The starting design was an antibody Fv set against a DUF2922 domain-containing protein from Chloroflexota. Its heavy chain covered an acidic patch, its light chain lay across several strands, and both met the target's C-terminal tail. All structures and binding outcomes here were computed from models of the complex, not measured.

Target: MLMHDTKLLHVRFNGYSEELALDTLALRPNASDAELRVALAKHYDCAVEALDDYVVVREPQAIIIRPVAFYG

Starting design: VH: EVQLVESGGGLVQPGRSLRLSCTTSGFKFSKTIISWFRQAPGKGLEWVGFIRSKFRGYTAEYAAFVKGRFTISRDDSRSIAYLQMTSLKPEDTAVYYCSRIDKEERGFKYWGQGTLVTVSS VL: DILMTQTPLSLSVTPGQPASISCKSSQSLVDEFGFNLLYWYLQKPGQSPQLLIYEASNRASGVPERFSGSGSGTDFTLKIRRVEAEDVGVYYCMQLFEMPPTFGQGTKVEIK

Predicted complex (target, then binder):
Amino acid sequence: MLMHDTKLLHVRFNGYSEELALDTLALRPNASDAELRVALAKHYDCAVEALDDYVVVREPQAIIIRPVAFYG
Amino acid sequence: EVQLVESGGGLVQPGRSLRLSCTTSGFKFSKTIISWFRQAPGKGLEWVGFIRSKFRGYTAEYAAFVKGRFTISRDDSRSIAYLQMTSLKPEDTAVYYCSRIDKEERGFKYWGQGTLVTVSS
Amino acid sequence: DILMTQTPLSLSVTPGQPASISCKSSQSLVDEFGFNLLYWYLQKPGQSPQLLIYEASNRASGVPERFSGSGSGTDFTLKIRRVEAEDVGVYYCMQLFEMPPTFGQGTKVEIK
Repeated sequence: MLMHDTKLLHVRFNGYSEELALDTLALRPNASDAELRVALAKHYDCAVEALDDYVVVREPQAIIIRPVAFYG
Repeated sequence: EVQLVESGGGLVQPGRSLRLSCTTSGFKFSKTIISWFRQAPGKGLEWVGFIRSKFRGYTAEYAAFVKGRFTISRDDSRSIAYLQMTSLKPEDTAVYYCSRIDKEERGFKYWGQGTLVTVSS
Repeated sequence: DILMTQTPLSLSVTPGQPASISCKSSQSLVDEFGFNLLYWYLQKPGQSPQLLIYEASNRASGVPERFSGSGSGTDFTLKIRRVEAEDVGVYYCMQLFEMPPTFGQGTKVEIK
């Protein structure tokens, strides 16, 4: 299935990586870090605080969310 | 301002135990990873271990040289992390630092001044 | 464990002249997102380590512009365009790519 010009969210969570379209999560391209964490906590069915040691790195073509240290 | 202050160092005999404290202020301690590092006199830096936040289950990771002798713990209500050291050896002689990772610069940016542990007969 | 090798181990520099420090890792530090998980620290005499460069090439806040980092994969360089007296100390590279975090052996920088 083709995705039309949507910015991708690249996530490393609990040792597993995936790419998610922002619009699939009902997020705007300018979503705040807090909005991203809330949407991802809902997606992964975890407390938002479980993402407290994750970082949001914004690149021209993607938004990356990963643990701040060691992929785990 | 962000502060970390290590304490509890001193001279101990081999085989004995010592608990170091990392007292913190100026940030949301409960939301952070706290790491311990050490530096033997005249030598380089070495990672000891770290402890994750409550919502990561307070899990801890340790360097291989620890071999079960050290335990990292934390008291979120007091904003203090601990390094419990047992079965101390002369090679454990070092300045011990605690450090907080920074989410914007994604590395260990904030360090205490260190506390010296000397293990000698 | 990832071995981090620094060269030179000691460097004596005339004030105002450039300095360059190499750090080589025993395996690639490029993560799945394309970031190089390589960090540079300065430990001034009698002080704690100070973060200079994060993820190979980004200056930490408050770090003077004369410091720059470059490199990718296994080969990384810290450069000081014009060394000042306050830059003396031991420089370390460190990787956060995999457990355990490991440091280079350090490069002592002195003014001659």

Numbering runs sequentially along each chain rather than following an antibody scheme. Heavy-chain K31 and R56 formed salt bridges with target D52 and D53, while light-chain E32 and E55 paired with target R12 and R66. Light-chain F33 and F35 rested on the strands, and nonpolar side chains from both chains gathered around target V68, F70 and Y71.

## Candidate 1: light-chain E98F

Light-chain E98F gave weaker predicted binding than the starting design. The CDR-L3 glutamate had only grazed target F70. With phenylalanine there, the complex could not be modelled reliably, so the contacts offered no explanation.

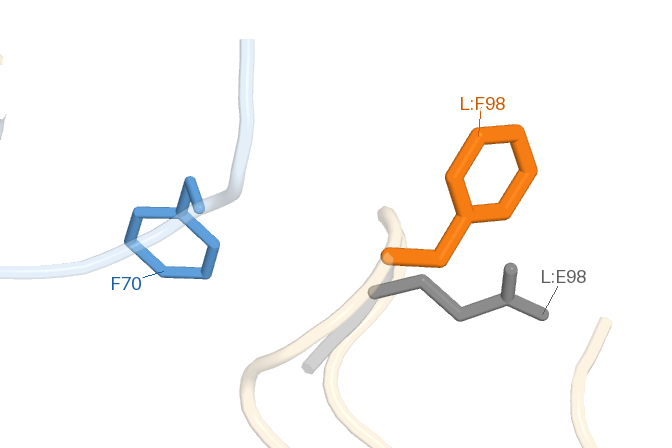
Light-chain E98F near target F70, with the old side chain gray, the new one orange and target residues blue. The close-ups each come from a single predicted structure, whose polar contacts are dashed; a bond that most other predictions lack is treated as absent in the text.

## Candidate 2: heavy-chain K103L

With heavy-chain K103L, the binder ended up with far better predicted binding. The CDR-H3 lysine had touched target V55 and hydrogen-bonded to the D52 backbone, but its charge sat close to target R37. Leucine nestled against target D53, V55 and V68. Relief from repulsion and added nonpolar contact probably outweighed the lost hydrogen bond. This became the best design so far.

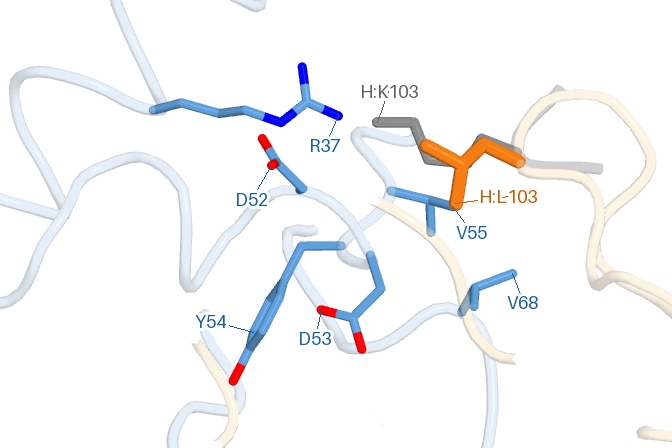
Heavy-chain K103L among target R37, D52, D53, V55 and V68.

## Candidate 3: light-chain E55D

The light-chain E55D variant's predicted binding fell far below that of the best design so far. The CDR-L2 glutamate had formed a salt bridge with target R66, which aspartate, one methylene shorter, hardly reached. Light-chain D31 picked up a bridge to that arginine but lost its hydrogen bond to target Y71. The position apparently needed reach as well as charge.

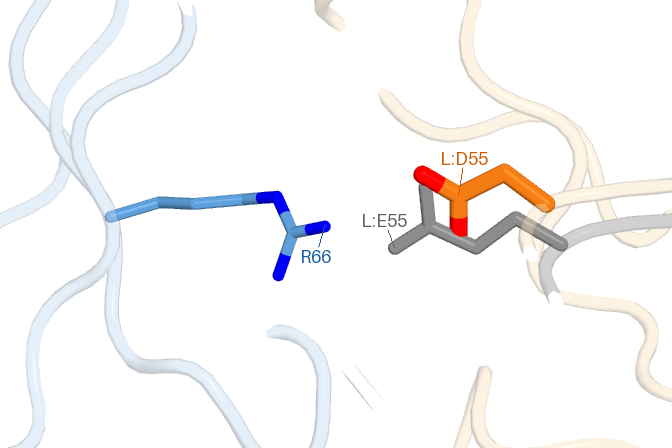
Light-chain E55D beside target R66.

## Candidate 4: heavy-chain R56V

Heavy-chain R56V was predicted to benefit binding and was carried forward. In CDR-H2, valine kept the arginine's contact with target A50 but gave up its salt bridge to target D53. Heavy-chain R52 took over that pairing, and light-chain F35 gained contact with target R66. The handover may explain why the charge could be spared.

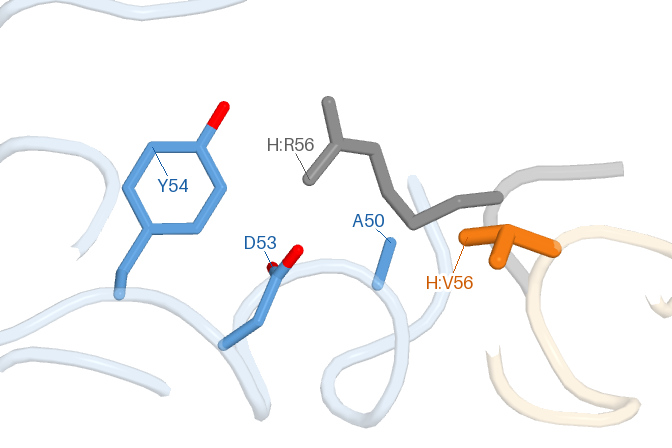
Heavy-chain R56V with target A50, D53 and Y54.

## Candidate 5: heavy-chain V56R/light-chain L37Y

Against the best design so far, heavy-chain V56R/light-chain L37Y was predicted to bind more strongly, and both substitutions were kept. The restored arginine regained its bridge to target D53. In CDR-L1, leucine had touched target Y71, whereas tyrosine hydrogen-bonded to target R12 and lay against R66, A69 and F70. The tail's contacts shifted too: heavy-chain F50 switched from target F70 to Y71, and heavy-chain R52 bonded to the backbone of target G72.

This design differed from candidate 2 only by light-chain L37Y, so the gain over that candidate belonged to the tyrosine, probably through its combination of ring and hydroxyl. Whether the restored arginine helped was not isolated.

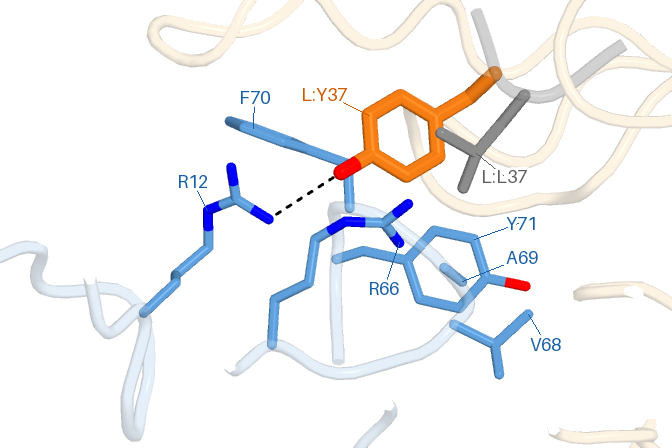
Light-chain L37Y among target R12, R66, A69, F70 and Y71.

## Candidate 6: heavy-chain F55L/R56Y

As for heavy-chain F55L/R56Y, predicted binding ended up far worse. Leucine still met target E49 and A50 but no longer A47. Tyrosine hydrogen-bonded to the backbone of target A50, while the D53 salt bridge disappeared. Either substitution, or both, could have caused the drop.

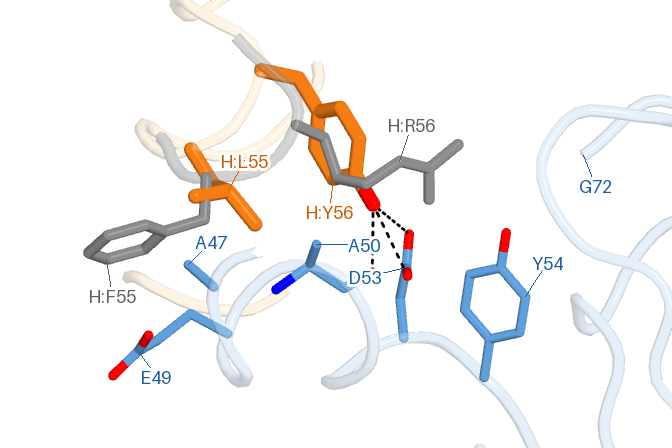
Heavy-chain F55L/R56Y near target A47, E49, A50 and D53.

## Candidate 7: heavy-chain R106K/light-chain L96F

The heavy-chain R106K/light-chain L96F variant greatly underperformed the best design so far in predicted binding. The CDR-H3 lysine kept target V55 but traded V57 for V68. The CDR-L3 phenylalanine retained the backbone hydrogen bond to target F70, while its side chain leaned on F70 instead of Y71. Heavy-chain F55 also lost target A47 and A50, hinting at a wider shift that could not be assigned to one substitution.

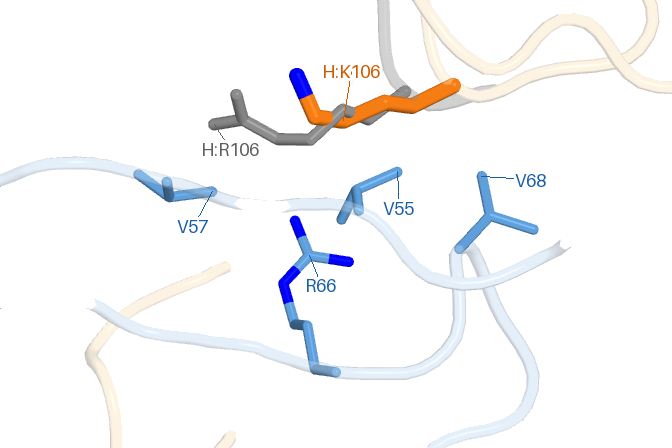
Heavy-chain R106K with target V55, V57, R66 and V68.

## Candidate 8: light-chain Y39R

Light-chain Y39R was predicted to be detrimental to binding. Both side chains merely brushed target V68, but light-chain D31 and E32 lost their salt bridges to target R12. The added positive charge may have indirectly disturbed this acidic part of CDR-L1.

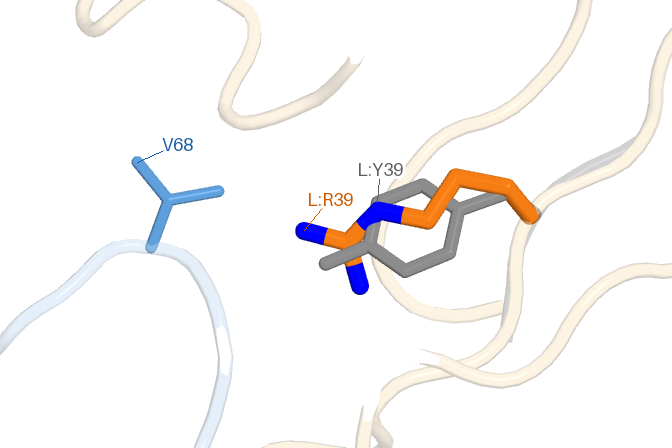
Light-chain Y39R near target V68.

## Candidate 9: heavy-chain F55M

Heavy-chain F55M gave weaker predicted binding than the best design so far. Phenylalanine had covered target A47, E49 and A50, and methionine reached only the latter two. Heavy-chain R52 also lost its bond to target G72. A flexible side chain may have supported this loop less well than a flat ring.

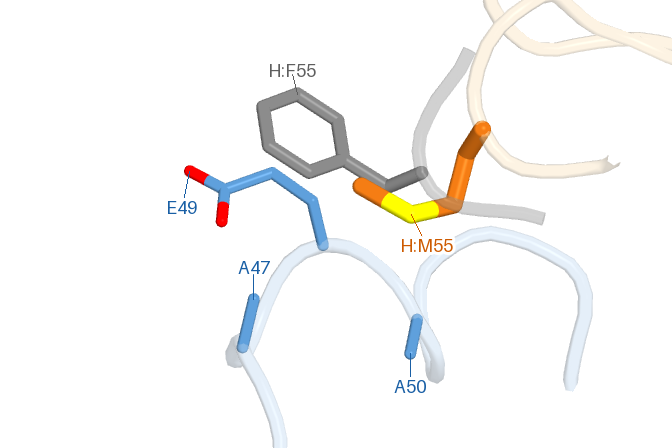
Heavy-chain F55M beside target A47, E49 and A50.

## Candidate 10: heavy-chain G107N

With heavy-chain G107N, the binder ended up binding worse in the prediction. Like glycine, asparagine scarcely met target V68, and neighbouring heavy-chain R106 lost contact with target V55. Glycine's small size or backbone freedom may have suited CDR-H3, though the direct contacts did not settle this.

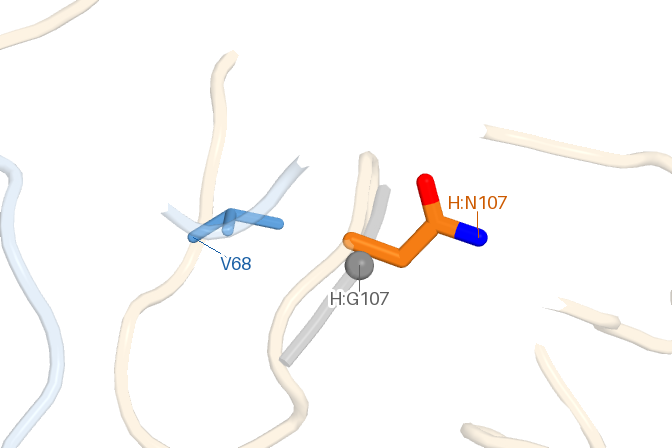
Heavy-chain G107N near target V68.

## Candidate 11: heavy-chain F55Y

The heavy-chain F55Y variant's predicted binding roughly matched the best design so far, which stayed unchanged. Tyrosine kept target E49 and A50 but lost A47, and light-chain Y37 gained a hydrogen bond to target R66. Methionine had lost the same alanine contact and fared worse, so the aromatic ring seemed more important than that contact.

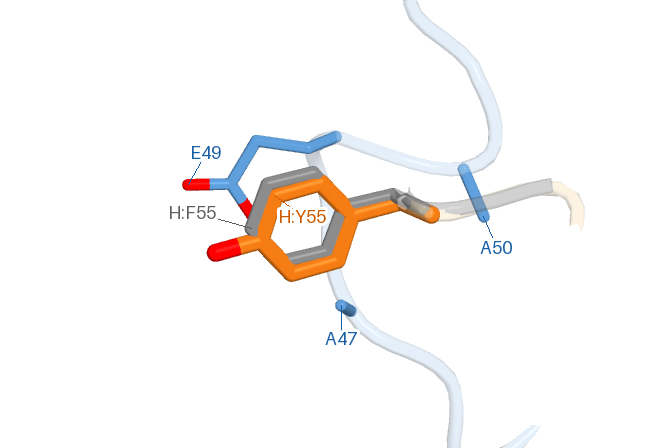
Heavy-chain F55Y beside target A47, E49 and A50.

## Candidate 12: heavy-chain R52E

Heavy-chain R52E was predicted to harm binding. Arginine had hydrogen-bonded to the backbone of target G72, whereas glutamate found no lasting partner. Besides losing that donor, the substitution put negative charge in a loop facing an acidic patch, which was probably unfavorable.

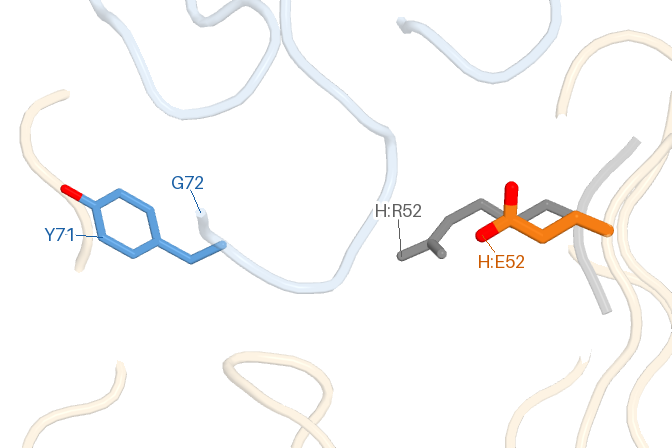
Heavy-chain R52E with target Y71 and G72.

## Candidate 13: heavy-chain K31Y/light-chain E32Y

Compared with the best design so far, heavy-chain K31Y/light-chain E32Y was far weaker in predicted binding. The CDR-H1 tyrosine touched target E49 and D52 but could not replace lysine's salt bridge to D52. The light-chain tyrosine gave up the bridge to target R12 and the hydrogen bond to S17, with no steady contact in return. Losing charge pairs on both chains was the likely cause, although their separate costs remained unknown.

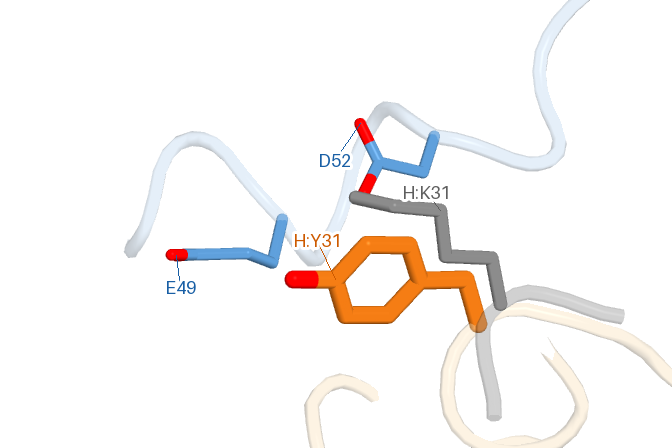
Heavy-chain K31Y near target E49 and D52.

## Candidate 14: heavy-chain R106A/light-chain Y37L

As for heavy-chain R106A/light-chain Y37L, predicted binding came out far worse. The pair removed an arginine that had rested on target V55 and V57, along with the tyrosine linking target R12 to the tail. No dependable binding arrangement emerged. Losing the tyrosine plausibly contributed, given candidate 5, but alanine was never tested alone.

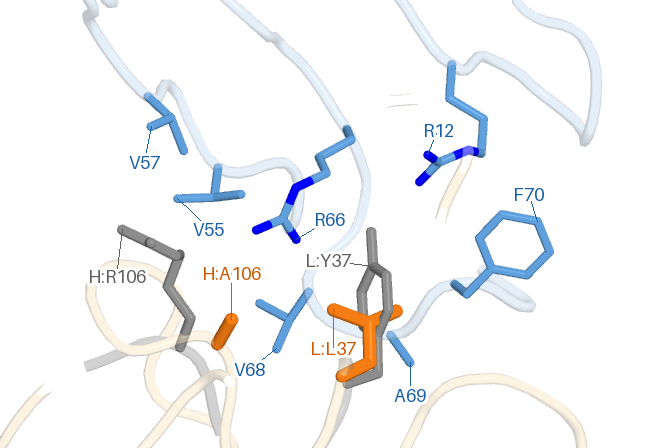
Heavy-chain R106A/light-chain Y37L laid onto the earlier design's pose, near target R12, V55, V57, R66 and F70.

## Candidate 15: heavy-chain G107Y/light-chain F97L

The heavy-chain G107Y/light-chain F97L variant trailed the best design so far by a wide margin in predicted binding. The glycine had sat at the edge of target V68, and the CDR-L3 phenylalanine against target F70. The variant could not be placed with confidence, so crowding in CDR-H3 and lost aromatic contact were only possible explanations.

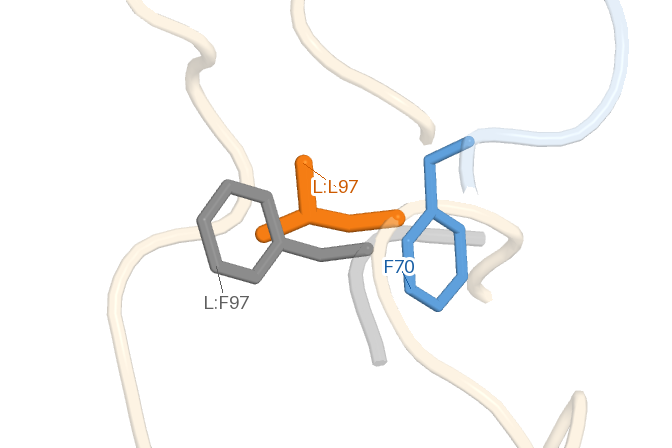
Light-chain F97L beside target F70.

## Candidate 16: heavy-chain L103H

Heavy-chain L103H was predicted to impair binding. Leucine by now lay against target D53 and Y54, while histidine met D53 and V55. As lysine had also been inferior here, the position appeared to prefer a nonpolar side chain.

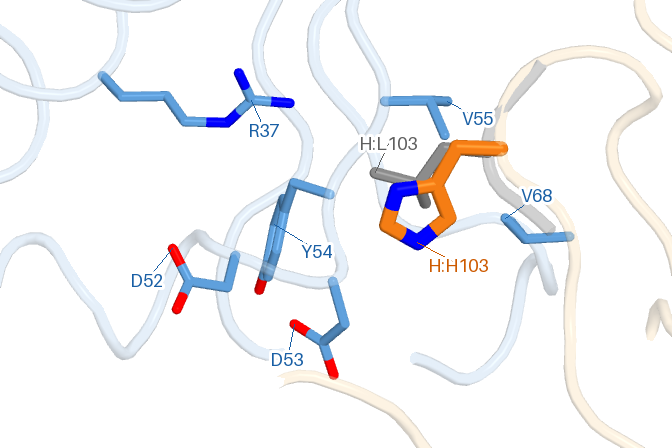
Heavy-chain L103H among target R37, D53, Y54 and V55.

## Candidate 17: light-chain F97R

Light-chain F97R gave weaker predicted binding than the best design so far. Phenylalanine had sat against target F70, which arginine only skimmed, and heavy-chain contacts with target A50, D53 and Y54 thinned. A charged side chain was probably a poor replacement for ring-to-ring contact.

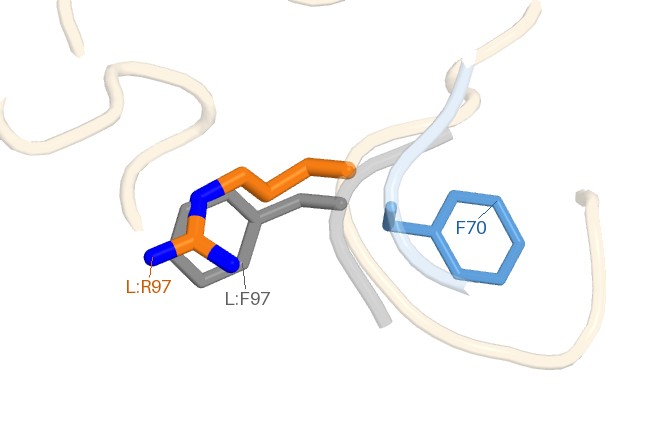
Light-chain F97R beside target F70.

## The final design and what the target wants

Candidate 5 was the best overall. It carried heavy-chain K103L/light-chain L37Y, had a confidently modelled interface and was predicted to bind far better than the start.

Final design: VH: EVQLVESGGGLVQPGRSLRLSCTTSGFKFSKTIISWFRQAPGKGLEWVGFIRSKFRGYTAEYAAFVKGRFTISRDDSRSIAYLQMTSLKPEDTAVYYCSRIDLEERGFKYWGQGTLVTVSS VL: DILMTQTPLSLSVTPGQPASISCKSSQSLVDEFGFNYLYWYLQKPGQSPQLLIYEASNRASGVPERFSGSGSGTDFTLKIRRVEAEDVGVYYCMQLFEMPPTFGQGTKVEIK

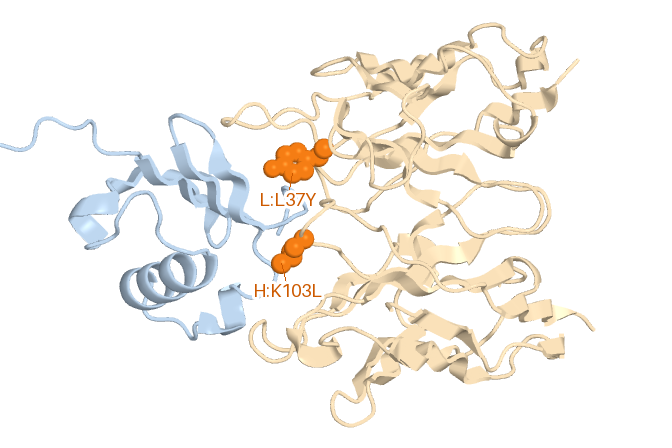
The final complex, with the target pale blue, the binder pale orange and side chains that differ from the start as orange spheres.

On the heavy chain, the predictions favored nonpolar leucine at 103 against target D53 and Y54, an aromatic ring at 55 over target E49 and A50, arginine at 52 for the target G72 backbone, and glycine at 107. Heavy-chain K31 and R106 also carried contacts but were changed only in pairs. Heavy-chain 56 was less settled, since valine improved an earlier design.

On the light chain, they favored tyrosine at 37 to span target R12, R66 and the tail, glutamate at 55 to reach target R66, and phenylalanine at 97 against target F70. Light-chain D31 and E32 supplied acidic partners for target R12, while light-chain F33 and F35, never varied, covered the strands.

The predictions argued against placing positive charge near target R37, shortening the acid that reached target R66, and reversing the charge at heavy-chain 52. They also disfavored the substitutions tried at light-chain 39 and 98 and heavy-chain 107, where having little contact with the target did not make a residue free to change.